# A nanobody against ribosomal protein L7Ae

The surface this nanobody covers on L7Ae, a ribosomal protein from Peptococcus, is formed mainly by two helices, one near each end of the chain. Together they present a hydrophobic patch bordered by polar and charged side chains.

Target sequence: MLTNNDSDQKLLTLLGFAQRAKKVISGDANVRAFLKKRQVKLLILADDISNEAKERWQRKANEHQVPTIIAADKKRLGLSIGQSPRAIIGLLDDSFAKAIKECRMDTMKK

Starting nanobody: DVQLQESGGGLVQAGGSLRLSCAASGSILSFLIMGWWRQAPGKEREFVARIIIGRITDLADSVKGRFTISIDSAENTLALQMNRLKPEDTAVYYCFAIDDNEYWGQGTQVTVSS

Predicted complex (target, then binder):
Amino acid sequence: MLTNNDSDQKLLTLLGFAQRAKKVISGDANVRAFLKKRQVKLLILADDISNEAKERWQRKANEHQVPTIIAADKKRLGLSIGQSPRAIIGLLDDSFAKAIKECRMDTMKK
Amino acid sequence: DVQLQESGGGLVQAGGSLRLSCAASGSILSFLIMGWWRQAPGKEREFVARIIIGRITDLADSVKGRFTISIDSAENTLALQMNRLKPEDTAVYYCFAIDDNEYWGQGTQVTVSS
Repeated sequence: MLTNNDSDQKLLTLLGFAQRAKKVISGDANVRAFLKKRQVKLLILADDISNEAKERWQRKANEHQVPTIIAADKKRLGLSIGQSPRAIIGLLDDSFAKAIKECRMDTMKK
Repeated sequence: DVQLQESGGGLVQAGGSLRLSCAASGSILSFLIMGWWRQAPGKEREFVARIIIGRITDLADSVKGRFTISIDSAENTLALQMNRLKPEDTAVYYCFAIDDNEYWGQGTQVTVSS
């Protein structure tokens, strides 16, 4: 009922910093390529994409043993990394990936 | 509005240890990222260590195994324990913190003599 923290905002702030540290990729083709190279540590899917698209990406990520989370929306994800709306973002760094996952889990414990 | 103040710098012989502290005017637990950068004379500022969401640490390769970053919530400080110091660790060390904004301290000098 009461929300005093925007769980997506902390994730978006971490994404912005990760982008400046050059630890983020985005876009369908780039994410597919980096998954094949085993360089993606976490996938983030916008919540406003279709359920079919979410399922497809979750299956693709699972094939590569990459965890996925669903957060924010295309517009907010794009803005967080200084770009146009993004359906999918890949984290290339274990520390940022772990931080984002744990930040999300902390919010869910509330 | 946030103020960061470093302390603990000084002169030390190679192989020695120093502990840097960074005091924050607000609650240190409110920052998403805190850490340390350093700048040697004539060089660009370089990343040293950071702690993300108060518990996930990331260190530069050049200091791994020698430096440890931690938060002392009781003292409301960020610490950098520096062991097995080398002359190349000589620099001004800056504390930084990130929430919606970026904040930087004034820096503290660390000098490692051979």

Residues are numbered sequentially along each chain, without an antibody numbering scheme. The structures are computed, and every statement about binding is a prediction drawn from a modeled interface rather than a measurement.

The target's N-terminal helix carries Lys10, Thr13, Leu14, Phe17 and Arg20, and its C-terminal helix carries Ser95, Phe96, Lys98, Ala99 and Glu102. The binder's CDR1 and CDR3 loops face the former, while CDR2 lies mostly along the latter. Every edit is in the binder, and each mutant is compared with the baseline, the best design up to that point.

## CDR2 and its surroundings

With I53L/R55T/D58Y/D99Y, predicted affinity is lower, so the starting design remains the baseline. Binder Leu53 rests on target Ala99 as isoleucine did, but Thr55 gives up arginine's salt bridges to target Glu102 and Asp106. Binder Tyr58 still lies against target Ser95 and removes a negative charge near target Asp93, which now pairs with binder Arg50. Binder Tyr99 makes no lasting contact. The lost salt bridges may outweigh the gains, though no edit is tested alone here.

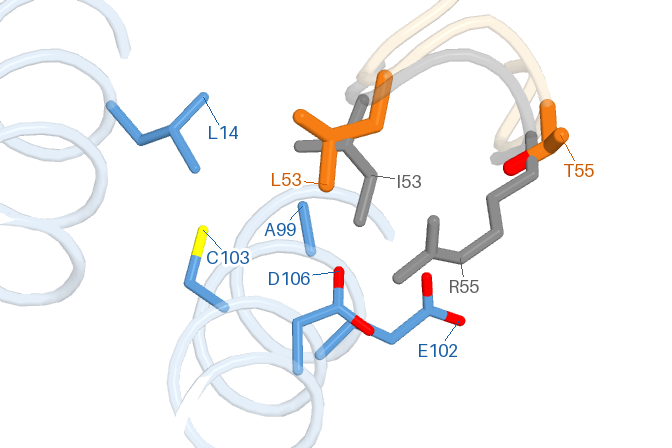
I53L and R55T near target Ala99, Glu102 and Asp106, with old side chains in gray, new ones in orange and target residues in blue. Throughout, dashed lines are the polar contacts of just the one model drawn; some don't hold up in repeat predictions, and the text doesn't count them.

The I52L mutant is expected to be a much weaker binder. Binder Ile52 sits against target Ser95, Phe96 and Ala99, and with leucine the complex can no longer be modeled reliably. The two side chains are equal in size but branch at different carbons, which suggests that this site is sensitive to shape.

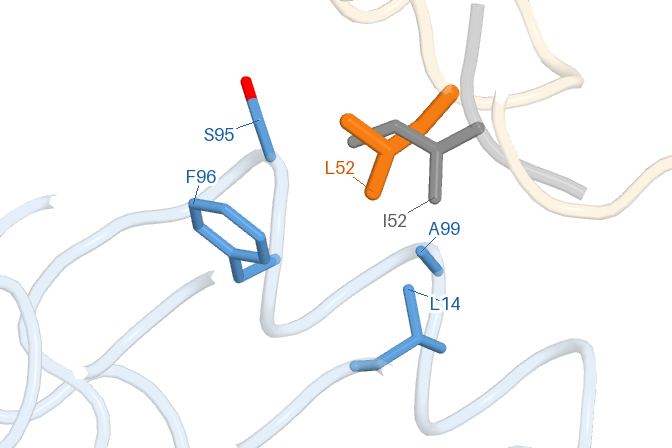
I52L beside target Leu14, Ser95, Phe96 and Ala99.

Next door, I53V lowers predicted affinity. Binder Ile53 touches target Ala99, whereas the valine mutant has no dependable placement. Valine is a carbon shorter and may not reach the helix as well.

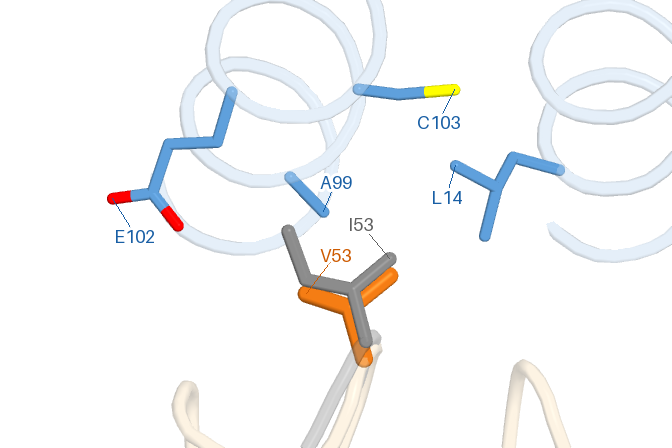
I53V with target Ala99, Glu102 and Cys103.

Predicted affinity is far lower for L32I/R50G/I52L/I56V. In the baseline, binder Leu32 meets target Lys10 and Thr13, binder Arg50 lies on target Phe17 and Phe96, and binder Ile52 and Ile56 cover the region around target Ala99. The mutant's binding geometry is uncertain. I52L was damaging alone and could be enough to explain this result.

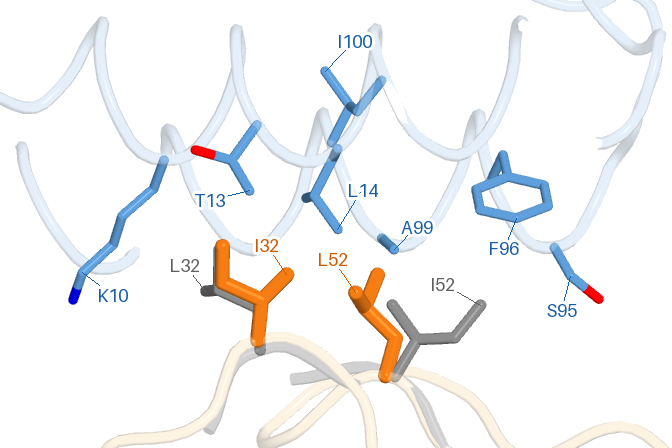
I52L and L32I, laid onto the earlier design's pose, near target Lys10, Thr13, Phe96 and Ala99.

R50D is also expected to make a much weaker binder, with no trustworthy model of the complex. Arginine is more than a charge: its long side chain can lie against aromatic rings, as binder Arg50 does with target Phe17 and Phe96. Aspartate probably falls short of them, and it brings negative charge to a hydrophobic patch.

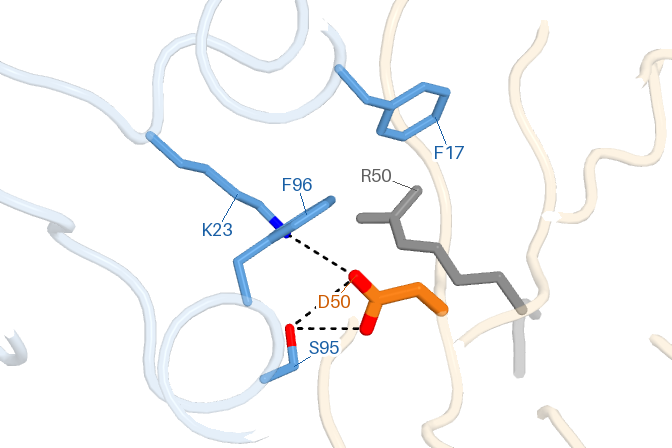
R50D with target Phe17, Lys23, Ser95 and Phe96.

For I52V/R55L/T57I/D100N, predicted affinity is much lower, and the binder's position is unresolved. Valine shortens the side chain at binder position 52, and leucine cannot form the salt bridges of binder Arg55. Binder Thr57 only grazes target Ser95 and binder Asp100 has no stable partner, so the first two edits are the likelier causes.

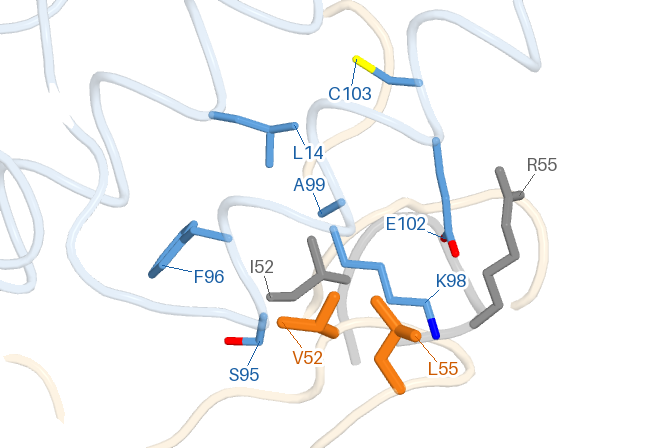
I52V and R55L near target Phe96, Ala99 and Glu102.

## CDR1 and the N-terminal helix

The L32T mutant has a far lower predicted affinity. Binder Leu32 normally leans on target Lys10 and Thr13, whose carbon atoms offer nonpolar surface despite their polar groups. Threonine is shorter and carries a hydroxyl, so it probably covers that surface poorly, and no convincing complex emerges.

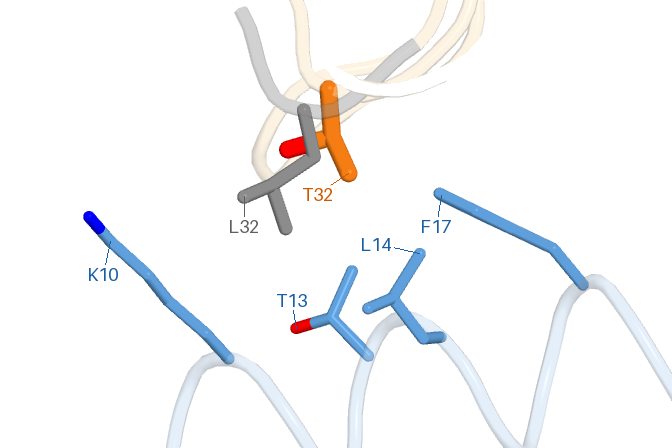
L32T beside target Lys10, Thr13, Leu14 and Phe17.

Combining L32V/I53Y/D99N/D100T gives what is expected to be a much weaker binder. It shortens binder Leu32 and puts a bulky ring where binder Ile53 met target Ala99. The two CDR3 aspartates had little contact to lose, with binder Asp99 just brushing target Thr13. The mutant cannot be placed with confidence, and the cause cannot be narrowed to one edit.

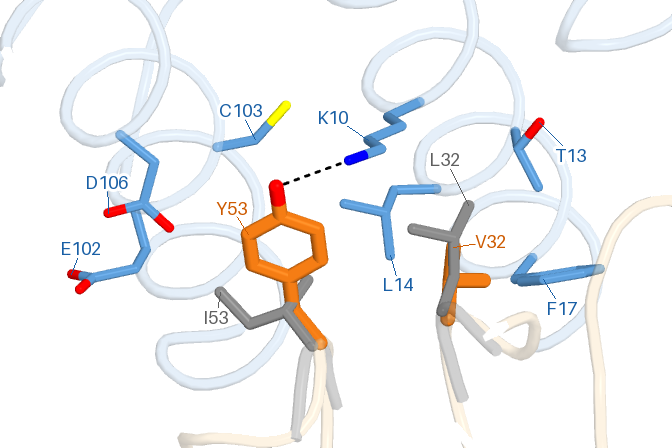
I53Y and L32V with target Lys10, Thr13, Glu102 and Cys103.

With L32N, predicted affinity is again far lower, and the modeled pose is unreliable. Asparagine branches like leucine but ends in a polar amide. The contact with target Lys10 and Thr13 therefore seems to need hydrophobic character as well as a suitable outline.

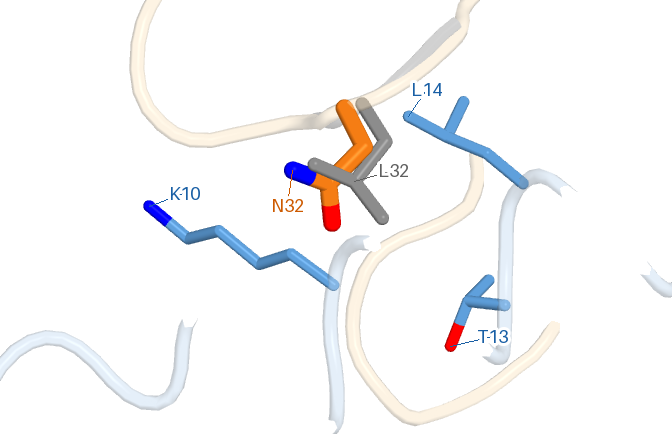
L32N next to target Lys10, Thr13 and Leu14.

## CDR2 and CDR3 along the two helices

The I56Y mutant is expected to be a stronger binder and becomes the baseline. Binder Tyr56 keeps isoleucine's contacts with target Ser95, Lys98 and Ala99, and extends to target Glu102, where it forms a hydrogen bond. Binder Thr57 gains a backbone hydrogen bond to target Ser95, while binder Arg55 loses its salt bridge to target Asp106. Tyrosine plausibly suits this edge because its ring covers the helix while its hydroxyl reaches a carboxylate.

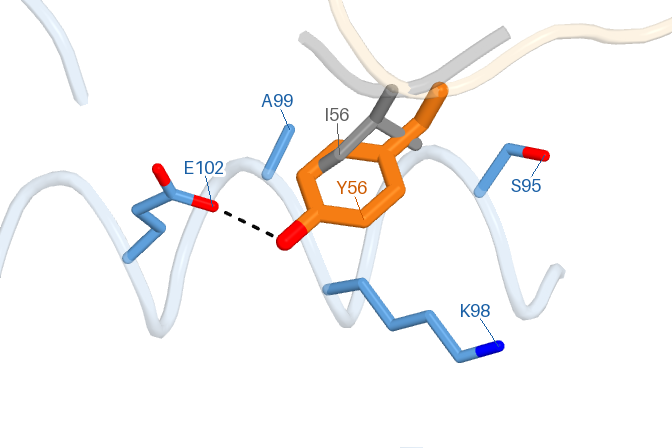
I56Y with target Ser95, Lys98, Ala99 and Glu102.

Adding I98L makes predicted affinity much higher, and this edit is carried forward with I56Y. Binder Ile98 lay against target Phe17, and leucine reaches target Thr13 as well. Binder Leu32 also picks up target Leu14. Moving the branch point outward appears to let CDR3 and CDR1 fit more closely around this helix.

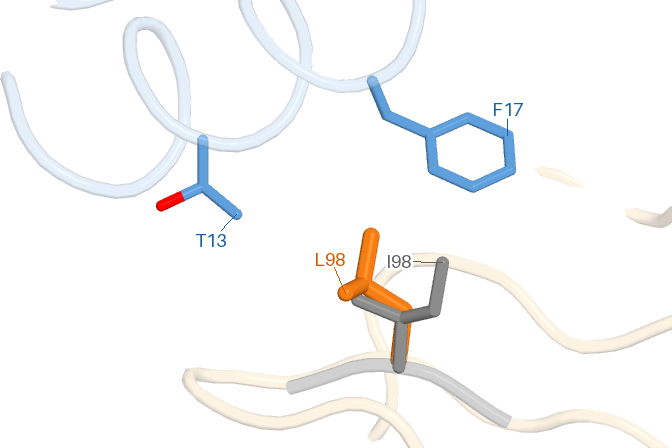
I98L beside target Thr13 and Phe17.

## CDR1 and CDR2 around the hydrophobic patch

On this baseline, L32A is expected to give a much weaker binder. Binder Ala32 retains target Leu14 but loses Lys10 and Thr13. Binder Arg50 regains contact with target Phe17, evidently without making up the difference. Alanine is nonpolar, so the result suggests that reach matters here too.

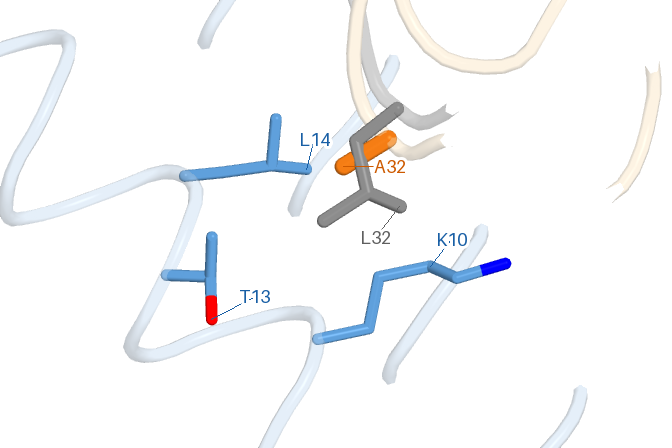
L32A with target Lys10, Thr13 and Leu14.

Predicted affinity falls sharply with Y56H, and the complex has no well-defined arrangement. Histidine is shorter and more polar than tyrosine, so it may neither cover target Lys98 and Ala99 as well nor reach target Glu102. Since isoleucine supported a modeled complex without that hydrogen bond, lost nonpolar contact may be part of the cost.

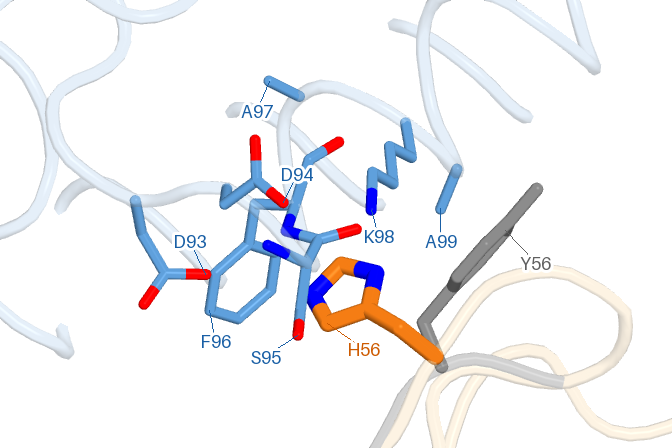
Y56H, laid onto the earlier design's pose, near target Ser95, Lys98 and Ala99.

R50N likewise yields a far lower predicted affinity and an uncertain pose. In this baseline, binder Arg50 rests on target Phe96. Neutral asparagine fares badly just as aspartate did, so negative charge cannot be the whole explanation. Arginine's length, its positive charge or both may be needed.

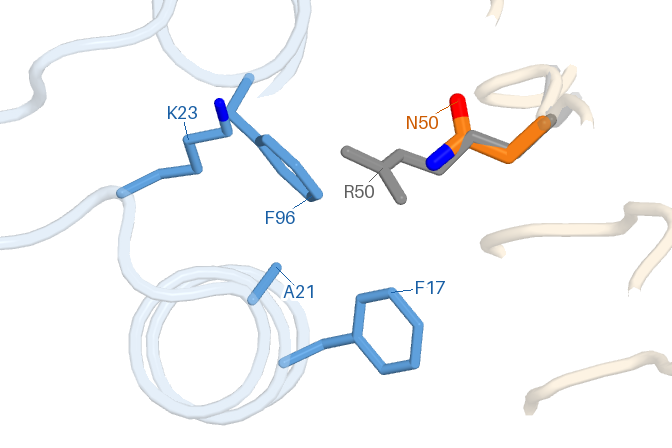
R50N, laid onto the earlier design's pose, with target Phe17, Lys23 and Phe96.

The L32I mutant is expected to be a weaker binder, by a smaller margin than L32A. Binder Ile32 touches target Lys10, Thr13 and Leu14 just as leucine does, so the contacts do not explain the difference. A subtler change in fit is possible.

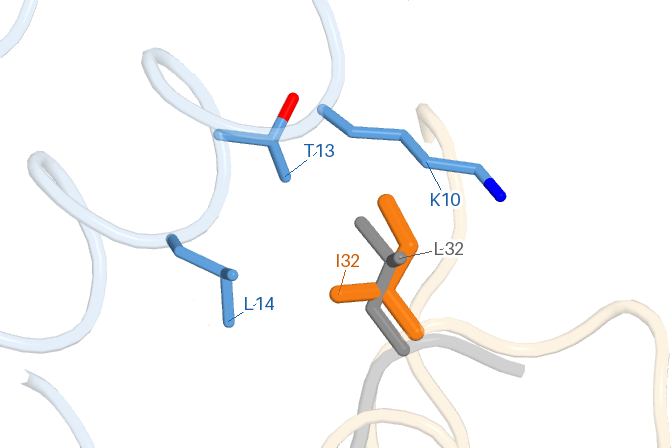
L32I against target Lys10, Thr13 and Leu14.

With I33L/I53L/T57I/D100E, predicted affinity is higher, and all four edits enter the baseline. Binder Leu53 adds target Cys103 to the Ala99 and Glu102 contacts that isoleucine has by this stage. Binder Leu33 keeps target Phe17 and Phe96 but releases Leu14, which binder Ile52 now touches. Binder Ile57 loses the backbone hydrogen bond to target Ser95, and binder Glu100 just skims target Gln9. Better overall packing may be responsible, but no single edit can take the credit; I53L also appeared in a mutant with lower predicted affinity.

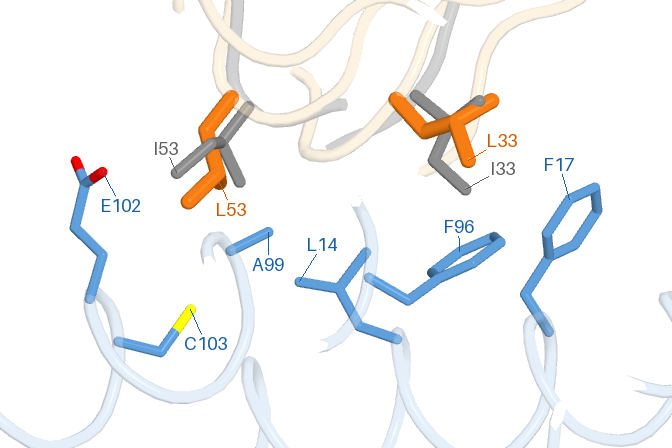
I53L and I33L with target Leu14, Phe17, Phe96, Ala99 and Cys103.

I52G produces a mutant expected to be a much weaker binder, so the baseline stands. Binder Ile52 now spans both helices, touching target Leu14, Ser95, Phe96 and Ala99. Glycine leaves no side chain to fill that space and may loosen the loop, and no reliable complex is found.

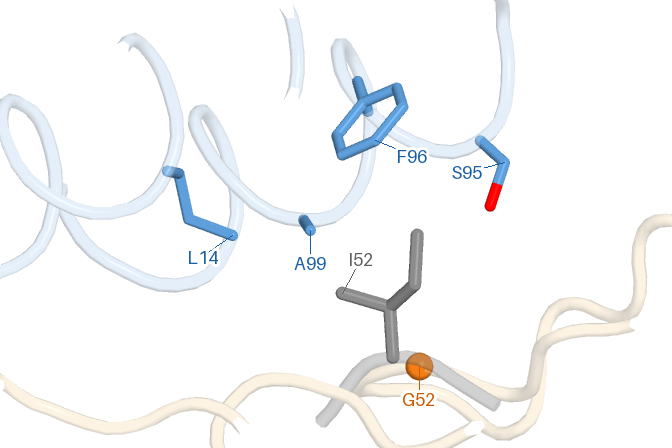
I52G beside target Leu14, Ser95, Phe96 and Ala99.

## The interface as a whole

The best design carries I33L/I53L/I56Y/T57I/I98L/D100E. Its interface is modeled with confidence, and its predicted affinity is much higher than that of the starting nanobody.

Final nanobody: DVQLQESGGGLVQAGGSLRLSCAASGSILSFLLMGWWRQAPGKEREFVARIILGRYIDLADSVKGRFTISIDSAENTLALQMNRLKPEDTAVYYCFALDENEYWGQGTQVTVSS

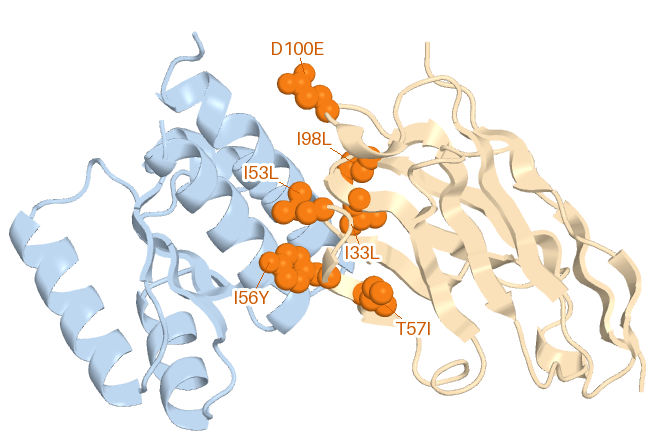
The whole final complex, with the target in pale blue, the binder in pale orange and the side chains that differ from the start as orange spheres.

The predictions favor closely fitted nonpolar side chains over target Leu14, Phe17, Phe96 and Ala99. On the binder, that means leucine at 32 and 98 against the N-terminal helix, and isoleucine at 52 between the helices. Binder Leu33, Trp37 and Phe96 also surround target Phe17, and binder Leu53 reaches target Cys103, though their individual contributions are untested. The models also prefer arginine at binder position 50, lying on target Phe96.

At the rim, the predictions favor binder Tyr56, which both covers the helix and hydrogen-bonds to target Glu102. The best design also keeps salt bridges from binder Arg55 to target Glu102 and from binder Glu102 to target Arg20, although neither is tested alone.

The edits to avoid, by these predictions, are small or polar residues at binder position 32, short replacements for Arg50, leucine or glycine at 52, valine at 53 and histidine at 56. Even leucine and isoleucine are not interchangeable: the modeled surface prefers leucine at binder positions 32 and 98, and isoleucine at 52.